# Exploring an antibody interface with a PhnA domain-containing protein

The starting design is an antibody Fv set against loops and strands of its target, a PhnA domain-containing protein from Lactobacillales.

Target sequence: MRCNDELKIYDCLGNRLYNGDDVLVTKGLKIKGTQKKLKKGEKLKNIKLNEGIFSIRCHIEGIGVIEMKAESLRKLR

Starting design: VH: EVQLVESGGGLVQPGGSLRLSCAASGFTLREYLIHWVRQAPGKGLEWVAYINPSNGYTYYADSVKGRFTISADTSKNTAYLQMNSLRAEDTAVYYCARGPIVLYSDDNVIEYWGQGTLVTVSS VL: DIQMTQSPSSLSASVGDRVTITCRASQSISSALAWYQQKPGKAPKLLIYSASSLRSGVPSRFSGSRSGTDFTLTISSLQPEDFATYYCQQSYSDAYTFGQGTKVEIK

Predicted structure:
């Protein structure tokens, strides 16, 4: 469950992120390889930390697995 | 270990057809964009096409649009490039490569590349 | 399509030299610019993404910068293993256009 607890990844406000966190998208963004967009304030659930170039992975219904930068996200309590 | 292995290259006459395969291992094809990038002998890199295997969305370079078709079979973890109406200028090493599906559409990369397969279009 | 004009097409430099390669986009691409290194007979290798971010494992002598539509790759002190051709590549549009390449040769 917390396999990536050693990764120190922070949201746009400096809150530490963990596997399983829920977050909000901080601005409307297009997704490459689809015609769909995520809008500001959209909730993403059950994120996973990633050691790659884009530090966050998330499965989004209807879109698939997407990678993103943690600076684009805000942690939910 | 992430690997991409191209196959199907060879000699073909102008106007002919050829299908390239890209066998992926160490990752699930439908979680990534799959690209084809070619390089003519002694020349620079030219991006050809990508596919999102999760939804079938494709995009092509103008130079190949209407002649090439990129596809994926997620059950075989393999992508393909069908090349029709081949021309001498299509002669190149063809690489398949992997990049992430990213939230920021204006900031992406091609991280992992295969070894390439040579296509020669000559009479 | 967005055109990426890379300069110079080739250069010769000595080990230890500072090397600068530029790439100009035909329109604004924000920071959606990557740099690749390619050695003969090998597939390209990603060095820099997002114009200035260094990929993990890439030596710190490599750096990237942006000024408007002009992008720069700098090698602060050229090493023997840096003999290669370098390409910029935009990902702003769906057509991932490469620059023409810059061949770096040792004197």
């Amino acid at each position: 469950m917390r396999c990536n607890d050693e990764l120190k990844i922070y949201d746009c406000l400096g809150n530490r992120l963990y596997n399983g966190d829920d977050v909000l998208v901080t601005k409307g963004l297009k997704i490459k390889g689809t015609q769909k967009k995520l809008k500001k304030g959209e909730k993403l659930k059950n994120i996973k930390l990633n050691e790659g170039i884009f530090s966050i992975r998330c499965h989004i219904e209807g879109i698939g697995v997407i990678e993103m930068k943690a600076e684009s996200l805000r942690k939910l309590r | 270990e992430v690997q991409l292995v191209e196959s199907g290259g060879g000699l073909v006459q102008p106007g002919g057809s050829l299908r390239l395969s890209c066998a992926a291992s160490g990752f699930t094809l439908r979680e990534y964009l799959i690209h084809w990038v070619r390089q003519a002998p002694g020349k620079g890199l030219e991006w050809v096409a990508y596919i999102n295997p999760s939804n079938g969305y494709t995009y092509y370079a103008d130079s190949v649009k209407g002649r090439f078709t990129i596809s994926a079979d997620t059950s075989k973890n393999t992508a393909y490039l069908q090349m029709n109406s081949l021309r001498a200028e299509d002669t190149a090493v063809y690489y398949c490569a992997r990049g992430p599906i990213v939230l920021y559409s204006d900031d992406n990369v091609i991280e992992y590349w295969g070894q390439g397969t040579l296509v020669t279009v000559s009479s | 399509d967005i055109q990426m004009t890379q300069s110079p097409s080739s250069l010769s430099a000595s080990v230890g030299d500072r090397v600068t390669i530029t790439c100009r986009a035909s329109q604004s691409i924000s920071s959606a610019l990557a740099w690749y290194q390619q050695k003969p007979g090998k597939a390209p290798k990603l060095l820099i993404y997002s114009a200035s971010s260094l990929r993990s494992g890439v030596p710190s002598r490599f750096s990237g910068s942006r000024s408007g539509t002009d992008f720069t790759l700098t090698i602060s002190s050229l090493q023997p293993e840096d003999f290669a051709t370098y390409y910029c590549q935009q990902s702003y549009s769906d057509a991932y256009t490469f620059g023409q390449g810059t061949k770096v040769e040792i004197k």

Binder residues are marked heavy or light and numbered sequentially along each chain. Heavy CDR-H3 forms backbone hydrogen bonds with target K30 and E67 and places heavy L103 among hydrophobic side chains. Heavy CDR-H2 meets target G33, CDR-H1 meets target R57, and light CDR-L3 gathers around target K32.

All structures and outcomes here are model predictions, so experiments might disagree. Each step makes one or more swaps in the parent, the best design so far.

## 1. Heavy V102T

Heavy V102 rests against target F54. The predicted change in binding is an increase, and this design becomes the parent.

Threonine only grazes target I31, K32, I66 and E67, while neighboring heavy L103 shifts its contacts. A similarly sized but more polar residue may suit this partly charged spot.

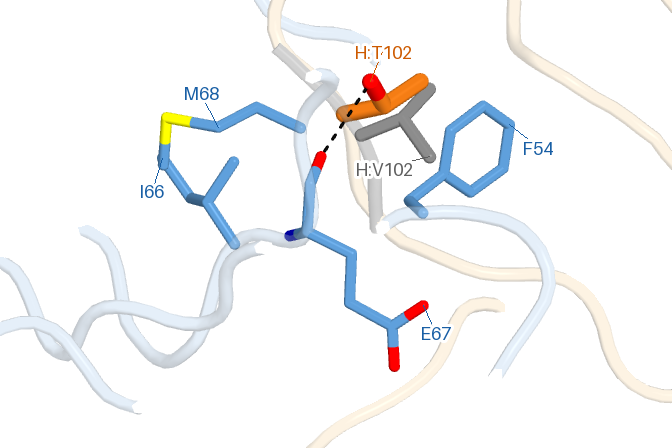
Heavy V102T, with the old side chain gray, the new one orange, and target F54, I66, E67 and M68 blue. These views use one predicted model apiece and draw its polar contacts as dashes; the text follows the consensus of the predictions, so the two can differ.

## 2. Heavy Y57H

Heavy Y57 covers target G33, T34 and Q35. With this swap, recognition is expected to deteriorate, so the parent stays.

Histidine hydrogen-bonds to the target G33 backbone, which probably cannot replace the larger ring's packing.

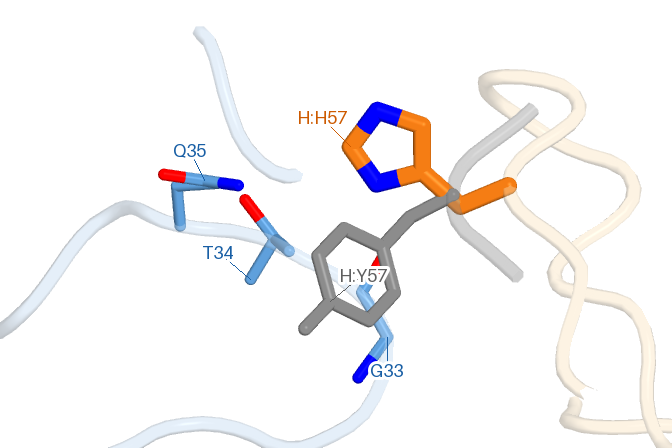
Heavy Y57H beside target G33, T34 and Q35.

## 3. Heavy N55T + P100Y + Y104N

Heavy N55 bonds to the target G33 backbone, heavy P100 touches target F54 and E67, and heavy Y104 touches target K27 and S72. Relative to the parent, modelled complex formation seems about the same, and the swaps are dropped.

Threonine and tyrosine preserve their predecessors' contacts, which may explain the tolerance. Asparagine merely brushes target L29.

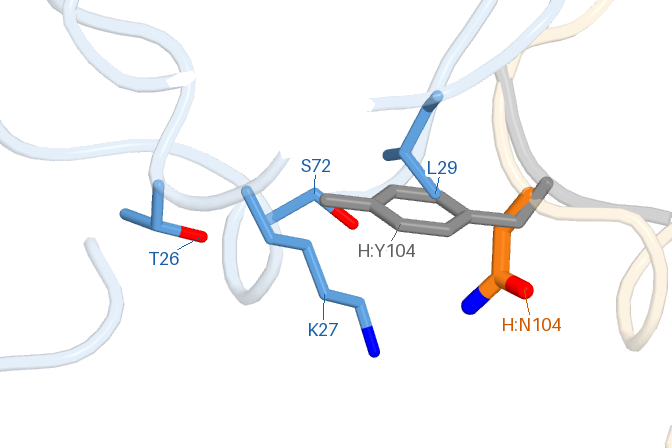
Heavy Y104N near target K27, L29 and S72.

## 4. Heavy N52M + light S93N

Heavy N52 hydrogen-bonds to the target G33 backbone, and the light S93 backbone bonds to target K32. Predicted binding decreases, so neither swap is kept.

Light N93 retains its bond. Methionine lies against target G33 and T34 without one, a plausible source of the loss.

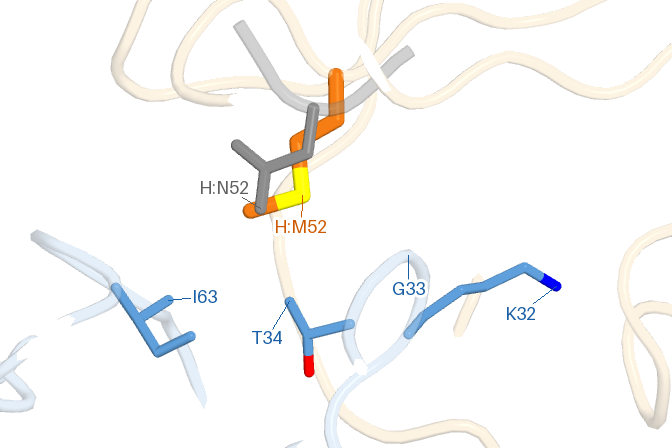
Heavy N52M near target G33, T34 and I63.

## 5. Light R55Y + S93G

Light R55 has no stable target contact, while light S93 holds target K32 through its backbone. Should both change, recognition is expected to improve, and both carry forward.

Tyrosine settles against target I53, glycine keeps the backbone bond, and heavy T102 and Y104 gain backbone bonds to target K32 and K30, respectively. Added hydrophobic cover and better loop pairing may both contribute.

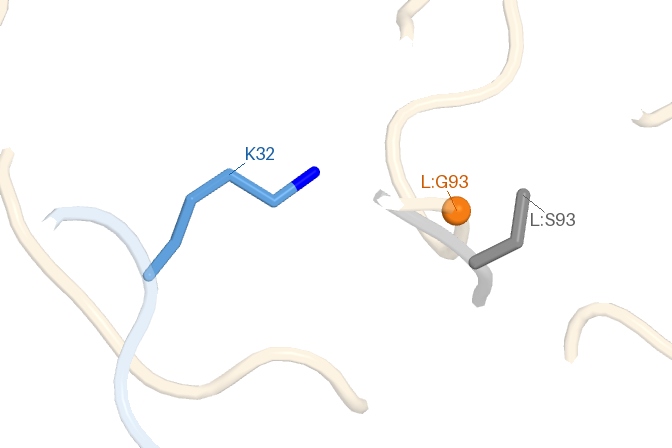
Light S93G beside target K32.

## 6. Heavy Y32I + I101V + N108G

Heavy Y32 hydrogen-bonds to target R57, heavy I101 touches target I66 and pairs with the E67 backbone, and heavy N108 touches target K32. Against the parent, the swaps seem to strongly disfavor the modelled complex and are discarded.

Of these contacts, only valine's backbone bond survives. Shrinking all three side chains probably strips away too much interface.

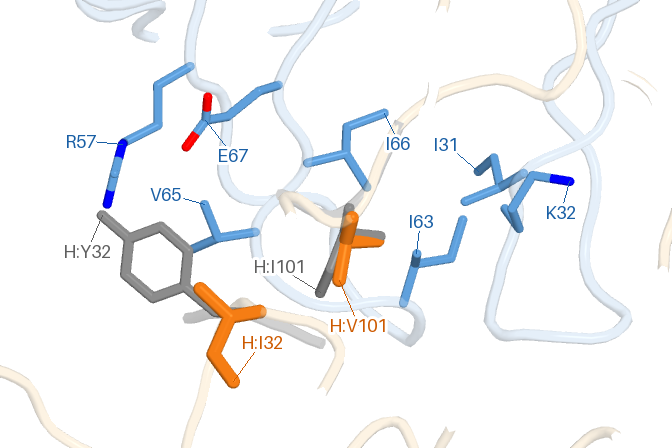
Heavy I101V and Y32I near target R57, I66 and E67.

## 7. Heavy N55D + P100T + V109T

Heavy N55 bonds to the backbones of target G33 and G62, heavy P100 touches target F54 and E67, and heavy V109 touches target I53. Predicted binding falls sharply, and the parent stays.

Aspartate, unable to donate hydrogen bonds to backbone carbonyls, bonds to target T34 instead. Both threonines lose the earlier packing. Any of these changes could matter.

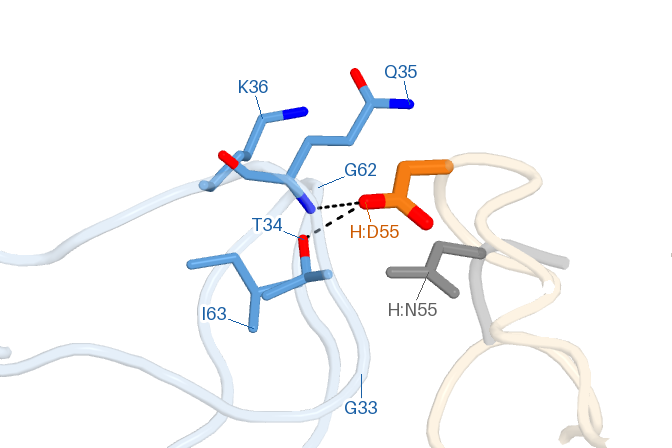
Heavy N55D near target G33, T34 and G62.

## 8. Heavy G99S + heavy E111D + light G93S

Heavy G99 makes no lasting contact, heavy E111 lies against target I53, and the light G93 backbone bonds to target K32. With these swaps, recognition is expected to worsen, so none is retained.

The serines' own target contacts are unchanged, but aspartate hardly reaches target I53. Shorter reach or lost glycine flexibility may be responsible.

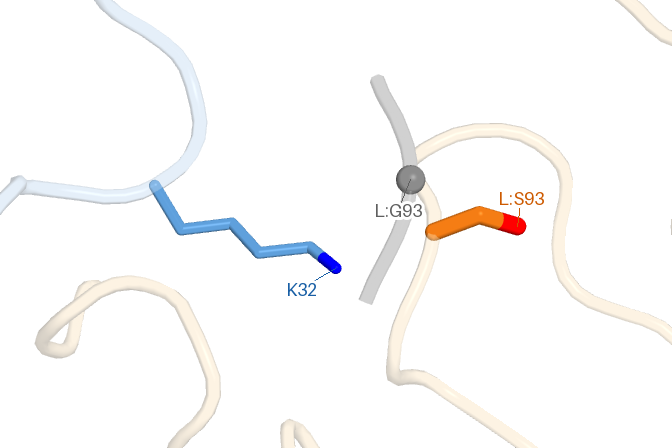
Light G93S beside target K32.

## 9. Heavy S105E + N108S + V109P

Heavy S105 now lacks a stable contact, while heavy N108 and V109 touch target K32 and I53, respectively. Relative to the parent, the swaps seem to favor the modelled complex and are adopted.

Serine and proline keep those contacts, glutamate skims target K27 and K32, and the heavy D106 backbone gains a bond to target K32. Proline may stiffen the loop while glutamate complements the lysines.

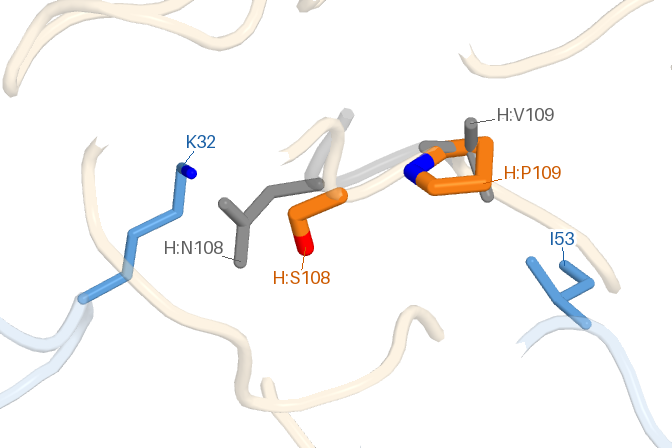
Heavy N108S and V109P with target K32 and I53.

## 10. Heavy E105S + light Y55R + light S91G

Heavy E105 skims target K27 and K32, light Y55 covers target I53, and the light S91 backbone bonds to target K32. The computed effect is a decrease in binding, so the parent stands.

Glycine keeps the bond, but both reverted residues lose touch with the target. This suggests, without isolating either, that the tyrosine or glutamate is useful.

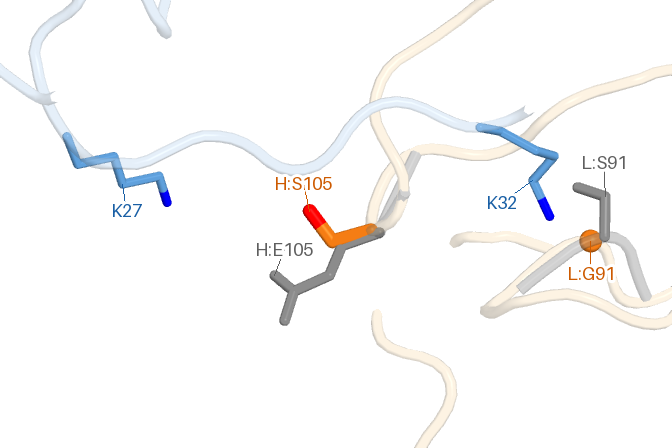
Light S91G and heavy E105S with target K27 and K32.

## 11. Heavy N52W + S108Q

Heavy N52 bonds to the backbones of target G33 and I63, and heavy S108 touches target K32. Should both change, recognition is expected to deteriorate greatly, and the pair is dropped.

Glutamine maintains its contact. Tryptophan trades hydrogen bonds for packing against target I31, T34 and I63, and heavy N55 loses its bonds too. Bulk likely disrupts this polar network.

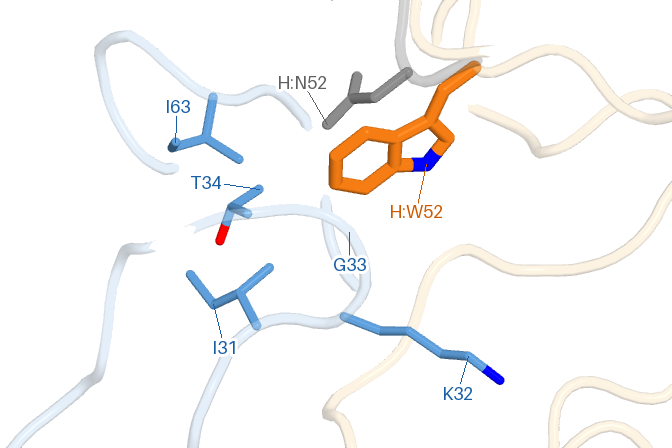
Heavy N52W near target I31, G33, T34 and I63.

## 12. Heavy R30S + heavy L103M + light Y96R

Heavy R30 has no regular target partner, heavy L103 nestles against target L29 and M68, and light Y96 grazes target K32. Compared with the parent, complex formation seems favored in the model, and all three carry forward.

Methionine additionally reaches target I31 and I66, whereas serine and arginine make only glancing contacts. Its flexible chain may fill the hydrophobic patch better, though its contribution is not isolated.

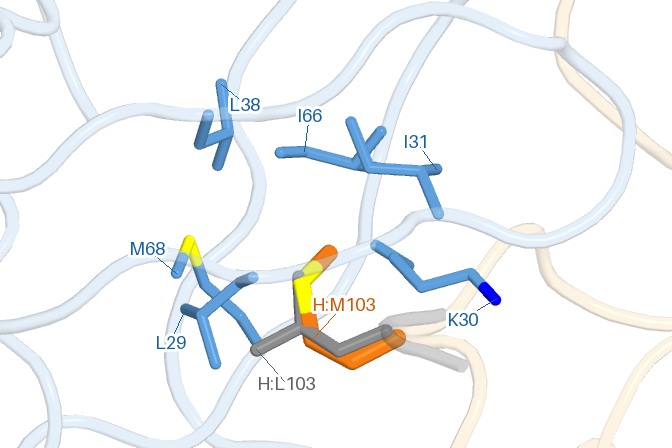
Heavy L103M among target L29, I31, I66 and M68.

## 13. Heavy Y104R

Heavy Y104 leans on target K30, and its backbone bonds to target K30 and K32. Predicted binding is essentially unchanged, so tyrosine stays.

Arginine preserves all these contacts, suggesting that an aromatic ring is unnecessary.

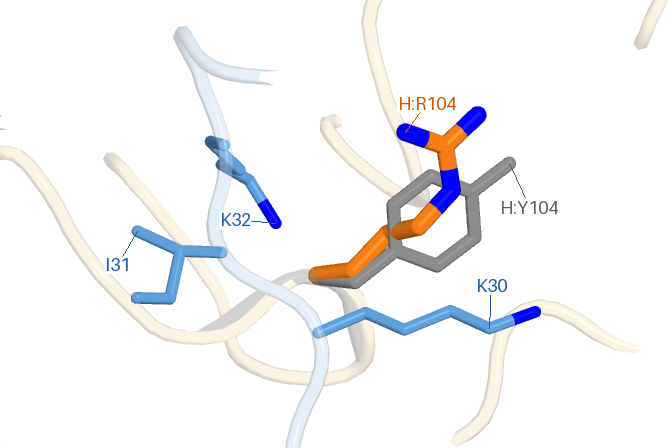
Heavy Y104R beside target K30, I31 and K32.

## 14. Heavy T102W + M103Q

Heavy T102 touches target F54 and pairs with the K32 backbone, while heavy M103 contacts target L29, I31, I66 and M68. With both swaps, recognition is expected to suffer badly, and the parent remains.

Tryptophan adds contacts with target E67, but heavy P109 and E111 lose target I53. Glutamine's packing shrinks to target L29. Crowding and polarity in a hydrophobic patch are both plausible causes.

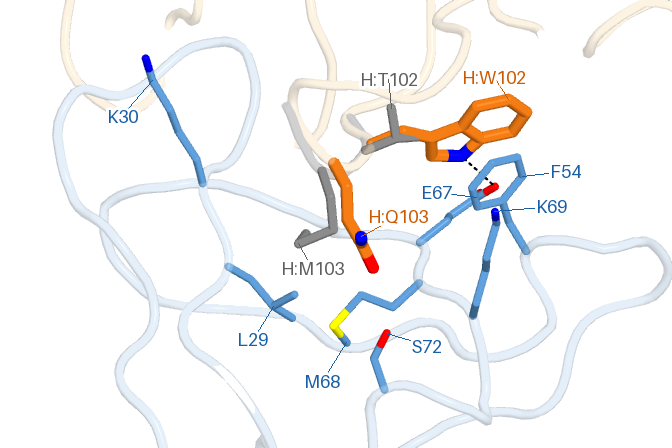
Heavy M103Q and T102W near target L29, F54, E67 and M68.

## 15. Heavy Y104A

Heavy Y104 again starts against target K30, with backbone bonds to target K30 and K32. Relative to the parent, alanine seems to disfavor the modelled complex and is not kept.

The target K30 contacts persist, but the K32 bond goes, and heavy M103 loses target I31 and I66. Since arginine and, in an earlier combination, asparagine are tolerated, alanine may be too small to support the loop.

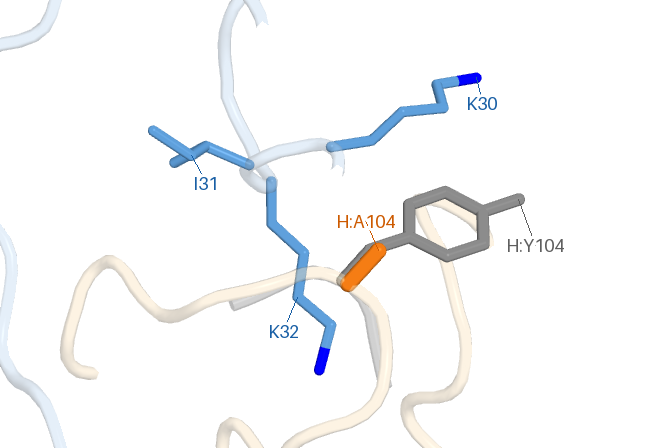
Heavy Y104A beside target K30, I31 and K32.

## 16. Heavy E31K + light G93A

Heavy E31 forms a salt bridge with target R57 and touches target V65, while the light G93 backbone bonds to target K32. Predicted binding drops steeply, and neither swap is kept.

Lysine gains a backbone bond to target V65 but forfeits the salt bridge, and alanine loses target K32. Charge repulsion and a disturbed light-chain loop may each contribute.

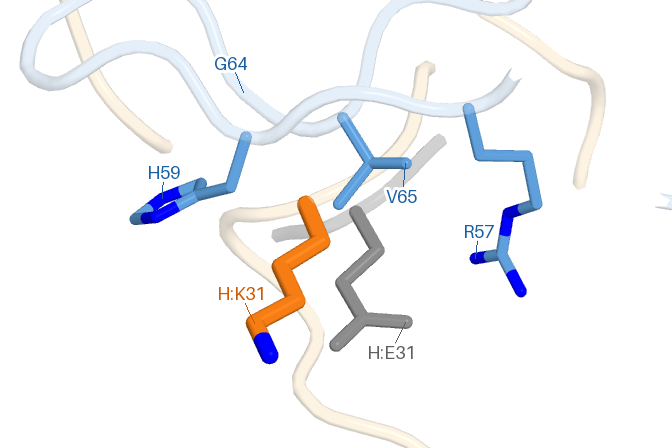
Heavy E31K near target R57 and V65.

## What the predictions favor

The best design comes from step 12 and is predicted to bind far better than the start. It carries heavy R30S + V102T + L103M + S105E + N108S + V109P and light R55Y + S93G + Y96R.

Final design: VH: EVQLVESGGGLVQPGGSLRLSCAASGFTLSEYLIHWVRQAPGKGLEWVAYINPSNGYTYYADSVKGRFTISADTSKNTAYLQMNSLRAEDTAVYYCARGPITMYEDDSPIEYWGQGTLVTVSS VL: DIQMTQSPSSLSASVGDRVTITCRASQSISSALAWYQQKPGKAPKLLIYSASSLYSGVPSRFSGSRSGTDFTLTISSLQPEDFATYYCQQSYGDARTFGQGTKVEIK

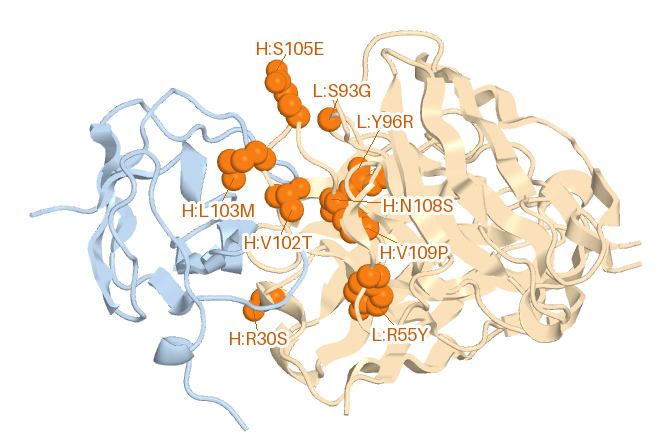
The final complex, with the target pale blue, the binder pale orange and changed side chains as orange spheres.

The predictions favor a heavy CDR-H3 that pairs its backbone with target K30, K32 and E67, with threonine at heavy 102, a flexible hydrophobic residue at 103 and something larger than alanine at 104. Around target G33, they favor compact hydrogen-bond donors at heavy 52 and 55 and tyrosine at heavy 57. Target R57 appears to want acidic heavy E31 and hydrogen-bonding heavy Y32. Target I53 suits cover from heavy P109 and light Y55, while target K32 suits the light-chain backbone, with glycine at light 93.

Most of these preferences are inferred from combined swaps. With that caution, the predictions argue against bulk at heavy 52 or 102, a polar side chain at heavy 103, an acid at heavy 55 and positive charge at heavy 31.